Minibinder design review for Cytospora RHD3

A phenylalanine on a strand stands out in this site on the cell wall protein RHD3 from Cytospora, close to a loop that mixes leucines with acidic residues. The starting binder is a helical protein of 77 residues. Every structure here is a computed model, and every effect comes from comparing predicted interfaces, with nothing measured.

Target sequence: MLSNLLSLFLGLSAAVNAFPTLQQRQTTEVTPPKDEEFSLAMSVNGTYVSLTAVANGTGDLVLQSGRLSVYPGTPAYINTTSPTGSDDGYIDAIVFDLTNSSTVKPGLYGLSVADLGELYGVSSDAFAVKDYQEFDFAVSDGAIYHKLTAASQGWFACTDTVNGVASIVLKWGVFGDDGSFPIGCTPTTVIQNFNVPGGATS

Starting binder: MVEFTEKEKKAARSNQRFIKKFVGGADDFPDAEEDPEAFLESVKERYENDPEFAKKLENKSPPVFEVFKKHFEKLDQ

In silico complex, binder last:
């Protein structure tokens, strides 16, 4: 019945395979819910910019910003796991739909961040990781939060180089002990942007 | 003999979590919670002797790698 996960990962309405010896999950044909897709955007200097998942020589994809009028951002959707012993509201994976990509290996790539804990004043790229889903996100009023979100740890927009080009990149980071930002970074907010081709209305 | 401050011990624990998630080989290292110096010495040895690990450690997150470099330099004192 369930090609298991056909277009149903938003909300996980298909019989989530019971824990899940899941034989076969890696081979399931997951059809992204095209009509529910959005892209991610972040605030930079009071203006929202799109986020596009791109290769940058380290294996996993990074999230490069672009002007929204030119770059709509990589399509993504939410896949929600069933609540278990860790259902403090952070049960979503943010999944980039790169199934039609001509620039990276086609497939599904999960948003992922590092637990930087006590690395005060340090940042690390947010990654899109192929064939991986991190069910530690939540969406509230269109904003994307991670289970690790705290007063001292969160999203940053940072200067960096992507494929040799000066860019602003989405990172995850920790404030310094003195309240300073990681070098080259400014705190930001990540939101859903539904103005993408075939995306969900509002 | 090198004595690690509490700040340095906390940093070592975060460093181990980073390796577990994004670099790999987490089971190969002593527990940084129990013995942060042993953890950092083991990472330094792996860094010096495994080019693939070293490339990942250097490049996955340069700011995190800078923390490792400071630890490695302290171990050499």
């Amino acid at each position: 019945m369930l090609s298991n996960l056909l277009s149903l990962f938003l909300g996980l309405s298909a019989a989530v395979n019971a824990f899940p010896t899941l034989q076969q999950r890696q081979t399931t044909e997951v059809t992204p819910p095209k009509d529910e897709e959005f892209s991610l955007a972040m605030s930079v200097n009071g203006t929202y910019v799109s986020l596009t998942a791109v290769a940058n020589g380290t294996g996993d994809l990074v999230l490069q910003s672009g002007r929204l009028s030119v770059y709509p951002g990589t399509p993504a959707y939410i896949n929600t796991t069933s609540p278990t012993g860790s259902d403090d509201g952070y049960i979503d994976a943010i999944v980039f739909d790169l199934t039609n990509s001509s620039t990276v290996k086609p497939g599904l790539y999960g948003l992922s961040v590092a637990d930087l804990g006590e690395l005060y004043g340090v940042s690390s790229d947010a990654f899109a990781v192929k064939d991986y889903q991190e069910f530690d996100f939540a969406v509230s009023d269109g904003a994307i939060y991670h289970k690790l979100t705290a007063a001292s740890q969160g999203w940053f927009a940072c200067t960096d180089t992507v494929n040799g080009v000066a860019s602003i990149v989405l990172k995850w980071g920790v404030f310094g002990d003195d309240g300073s930002f990681p070098i080259g970074c400014t705190p930001t907010t990540v939101i859903q942007n539904f103005n993408v081709p075939g995306g969900a209305t509002s | 003999m090198v004595e690690f401050t509490e700040k340095e011990k906390k940093a070592a624990r975060s460093n181990q979590r980073f390796i577990k998630k994004f670099v790999g080989g987490a089971d190969d290292f002593p527990d940084a919670e129990e013995d942060p110096e042993a953890f950092l010495e083991s990472v330094k040895e792996r860094y010096e002797n495994d080019p693939e690990f070293a490339k990942k450690l250097e490049n996955k997150s340069p700011p995190v790698f800078e923390v490792f470099k400071k630890h490695f330099e302290k171990l050499d004192q």

Substitutions always refer to the binder, and the starting design serves as the first lead.

The first candidate makes F18N and F22D in helix 1. Binder Phe18 rests on target Ala114, and binder Phe22 on target Val113, Ala114 and Phe127. The pair draws a flag for a large predicted affinity loss. No reliable pose emerges, probably because small polar groups cannot cover this nonpolar patch as the rings do.

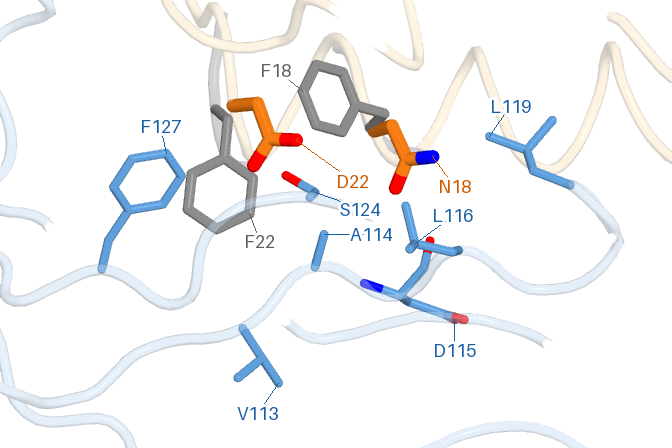
F18N and F22D overlaid on the earlier pose near target Val113, Ala114 and Phe127, with old side chains gray, new ones orange and target residues blue. Each close-up shows one of several predicted models, with close polar atoms joined by dashes; some don't hold up in repeat predictions, and the text doesn't count them.

Next come K21R and K60A. Binder Lys21 hydrogen-bonds to the target's Val113 backbone and pairs with Glu134, while binder Lys60 pairs with target Asp60 and lies against Phe127. This variant is predicted to be a far worse binder than the current lead. Its placement is uncertain. Alanine gives up both charge and reach, and arginine may fit poorly where lysine's compact tip sits.

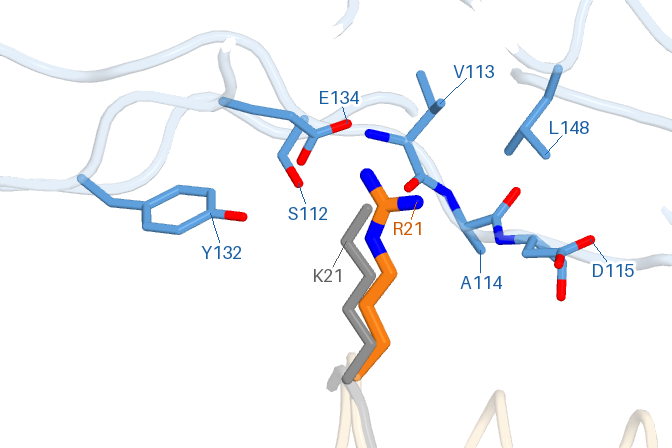
K21R overlaid on the earlier pose near target Ser112, Val113 and Glu134.

R13Q replaces an arginine with no stable target contact, and P63E a helix 4 proline that grazes target Val122 and Ser123. The variant binds better in the model and becomes the current lead. Binder Gln13 stays uninvolved, but Glu63 rests against target Ser123 and forms a salt bridge with Lys171. That bridge plausibly outweighs the nearby negative charge of target Asp160 and binder Ser61's lost hydrogen bond to the Ser123 backbone.

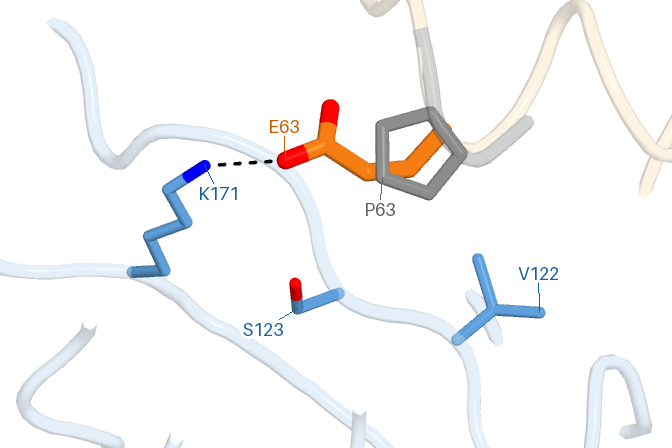
P63E beside target Val122, Ser123 and Lys171.

Binder Ala11 brushes target Glu118 and Leu119, and binder Val64 brushes Leu116 and Val122 through Ser124. Introduce A11L and V64E, and the prediction is a steep decline in binding. The model finds no dependable pose. Leucine may crowd the target loop, and glutamate brings charge into partly nonpolar surroundings.

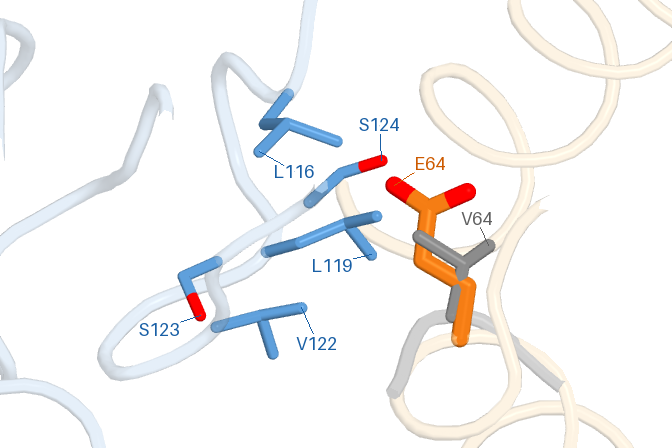
V64E overlaid on the earlier pose near target Leu116, Leu119 and Val122.

K10R alters a lysine lying against target Glu118, and K21L the lysine that engages target Val113 and Glu134. The variant is expected to associate far less readily than the current lead. No convincing complex forms. Leucine's side chain can make neither a hydrogen bond nor a salt bridge, which makes it the likelier cause.

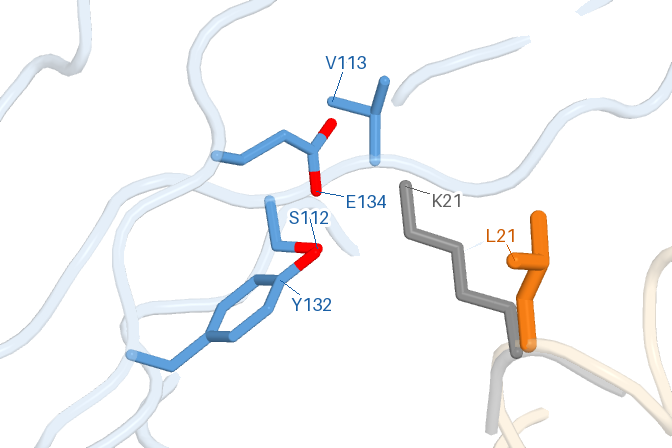
K21L overlaid on the earlier pose near target Val113 and Glu134.

A11I and V64A revisit the binder residues that lightly touch target Leu119 and its neighbors. The flag here is a large predicted drop in affinity. The pose is again unresolved. With one side chain enlarged and the other trimmed, these light contacts may depend on a close fit.

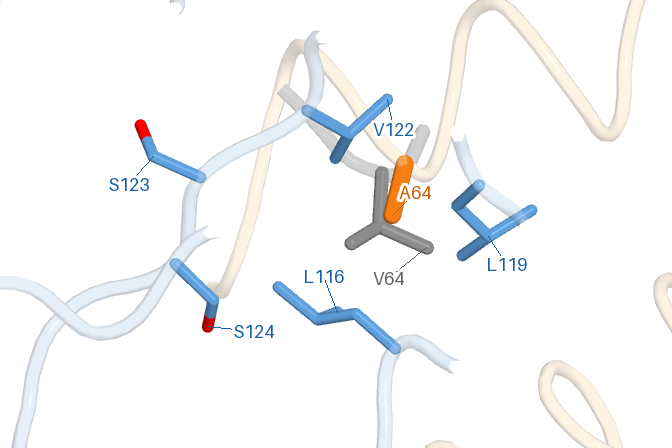
V64A near target Leu116, Leu119 and Val122.

K7E reverses the charge that pairs with target Asp177, and E63P restores proline in place of the glutamate paired with target Lys171. The modelled result is a worse binder than the current lead. Both salt bridges vanish. Binder Ser14 gains a hydrogen bond to the target's Leu116 backbone, and binder Ser61 switches from Ser124 to the Ser123 backbone, apparently without making up the loss.

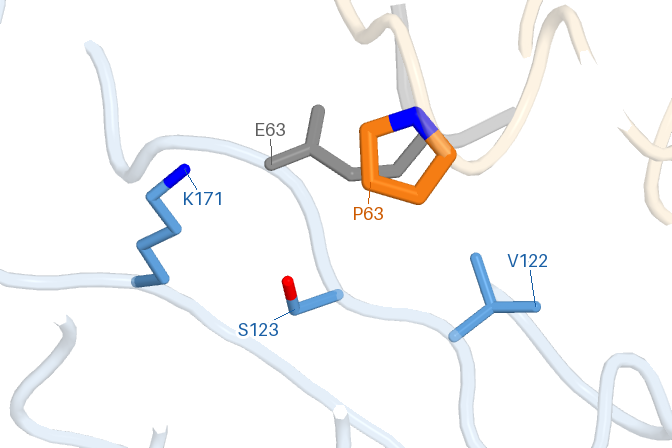
E63P beside target Val122, Ser123 and Lys171.

Another candidate combines A11V, R17L, F22W and V64R. Binder Ala11 and Val64 skim the target around Leu119, binder Arg17 pairs with target Asp115, and binder Phe22 covers target Val113, Ala114 and Phe127. The variant is predicted to bind much worse. It has no trustworthy pose, and a lost charge pair cannot be separated from added bulk as the explanation.

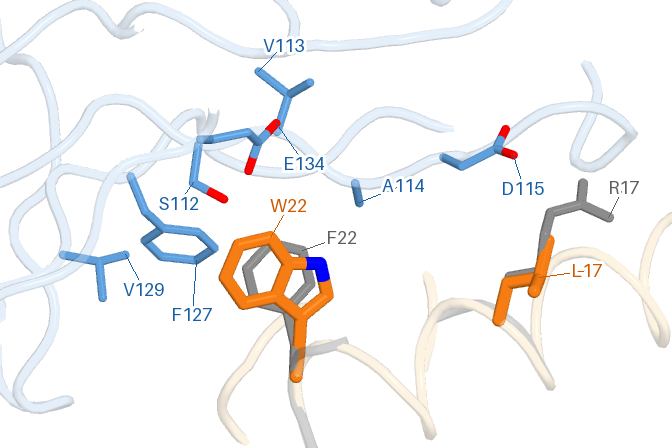
F22W and R17L overlaid on the earlier pose near target Ala114, Asp115 and Phe127.

Binder Ser14 hydrogen-bonds to the target's Glu118 backbone and touches Leu119, which binder Asn15 only grazes. Make S14T and N15L, and predicted binding improves, so both are carried forward. Thr14 gives up the hydrogen bond but nestles against target Leu116 and Leu119, while Leu15 remains marginal. Binder Lys7 also gains contact with target Tyr120. Threonine's extra methyl probably suits the leucine surface.

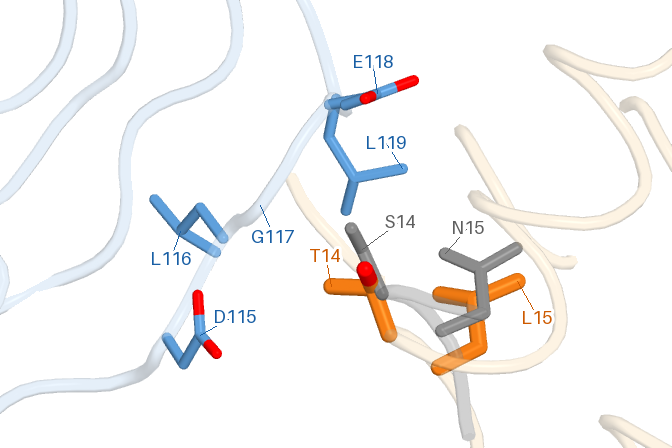
S14T and N15L beside target Leu116, Glu118 and Leu119.

R17K shortens the partner of target Asp115, and K21Y replaces the lysine that now engages target Ser112, Val113 and Glu134. In the model, association is far less favorable than for the current lead. Binder Lys17 hardly reaches Asp115, and Tyr21 holds no lasting contact. A bulky, neutral ring seems unable to replace lysine's polar network.

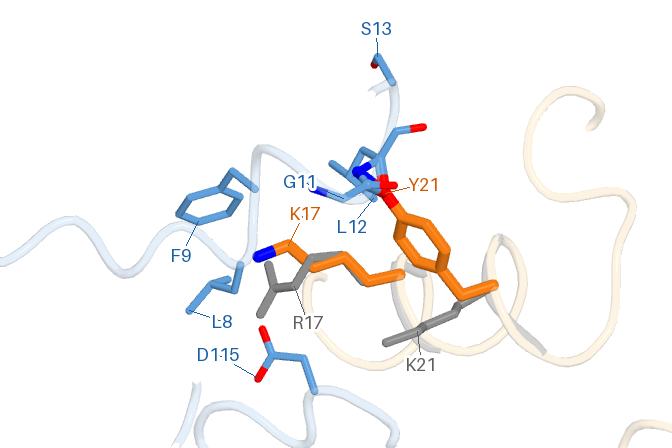
K21Y and R17K, with the earlier binder overlaid on the new pose and target Leu8, Phe9, Leu12 and Asp115 drawn.

K7E, A11P, K60M and E63P arrive together. The old residues form salt bridges with target Asp177, Asp60 and Lys171, apart from binder Ala11, which skims target Leu119. This set is flagged for a large computed affinity loss. No pose is credible. The charge pairs can no longer form, and proline may also distort helix 1.

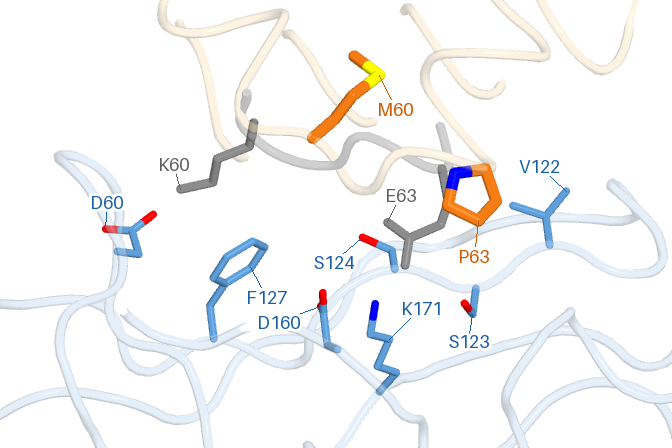
E63P and K60M near target Asp60, Phe127 and Lys171.

K10M removes the charge beside target Glu118, and V64A trims the valine near target Leu116 and Val122 through Ser124. The prediction is a much poorer binder than the current lead. Met10 still lies against Glu118, Ala64 keeps only faint contacts, and binder Phe68 meets target Leu119. Binder Lys7 loses its contact with Tyr120, and Glu63 its fit against Ser123, suggesting that the helices settle differently.

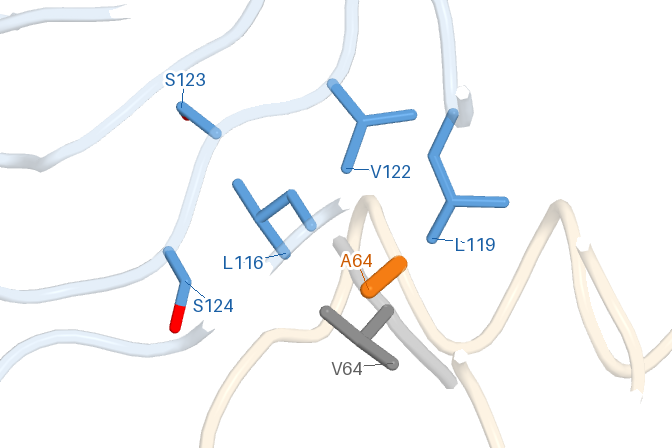
V64A among target Leu116, Leu119, Val122 and Ser123.

K21S shortens the lysine engaging target Ser112, Val113 and Glu134, while N59Q lengthens a residue that grazes target Thr58. The variant is expected to bind far worse. Binder Gln59 still only grazes Thr58, but Ser21 makes no persistent contact. Serine probably lacks the necessary reach and charge.

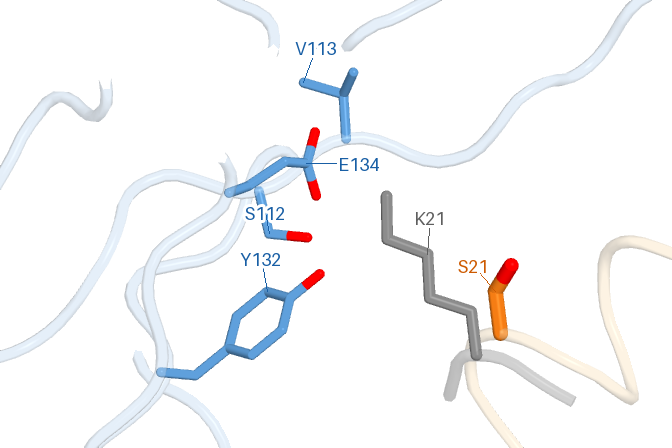
K21S near target Ser112, Val113 and Glu134.

Binder Lys7 meets target Tyr120 and Asp177, binder Arg17 pairs with target Asp115, and binder Asp27 and His71 have no regular target partner. Introduce K7R, R17K, D27E and H71F, and modelled binding improves, giving a new lead. Arg7 and Lys17 keep those partners, while Glu27 and Phe71 stay out of contact, so these contacts do not explain the gain. Tolerance of R17K here points to K21Y as the earlier problem.

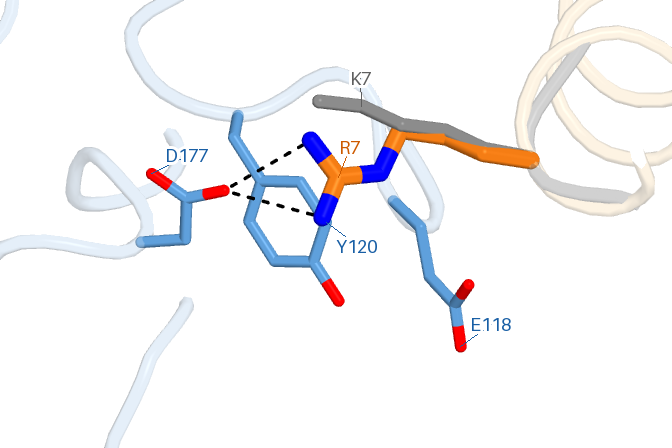
K7R near target Glu118, Tyr120 and Asp177.

K60R changes the lysine against target Asp60 and Phe127, and S61N the loop serine that hydrogen-bonds to target Ser124. The variant is predicted to associate much less readily than the current lead. Arg60 keeps its partners, and Asn61 adds contact with Ser124 and a hydrogen bond to the Ser123 backbone. Binder Glu63, however, now hydrogen-bonds to Ser123 and leaves target Asp160 and Lys171. Losing the Lys171 salt bridge may cost more than the new bonds return.

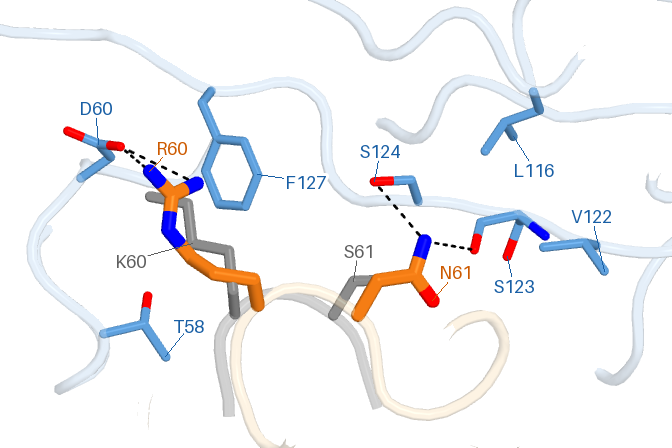
K60R and S61N near target Asp60, Ser123, Ser124 and Phe127.

The best design carries K7R, R13Q, S14T, N15L, R17K, D27E, P63E and H71F. Its interface is modelled with confidence, and it is predicted to bind far better than the start.

Final binder: MVEFTEREKKAAQTLQKFIKKFVGGAEDFPDAEEDPEAFLESVKERYENDPEFAKKLENKSPEVFEVFKKFFEKLDQ

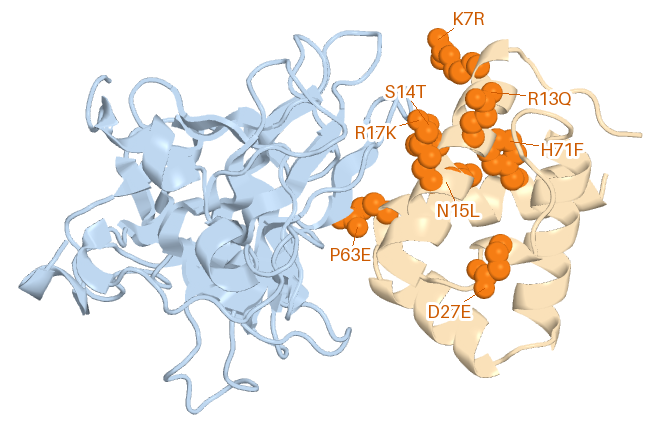
The final complex, with the target pale blue, the binder pale orange and side chains that differ from the start as orange spheres.

The predictions favor a nonpolar center with matched charges around it. Binder Phe18 and Phe22 cover the target's Val113, Ala114 and Phe127 patch, and binder Thr14 fits against Leu116 and Leu119. Positive side chains at binder positions 7, 10, 17, 21 and 60 meet target Asp177, Glu118, Asp115, Glu134 and Asp60, respectively. Lysine or arginine serves at 7 and 17, but every candidate replacing Lys21 fares far worse in the model. Binder Glu63 answers target Lys171, with the small Ser61 bonding to target Ser124.

The models argue against polar replacements for the phenylalanines, removing those charge pairs, and resizing binder Ala11 or Val64. No substitution is tested alone, so each preference for a single position remains an inference.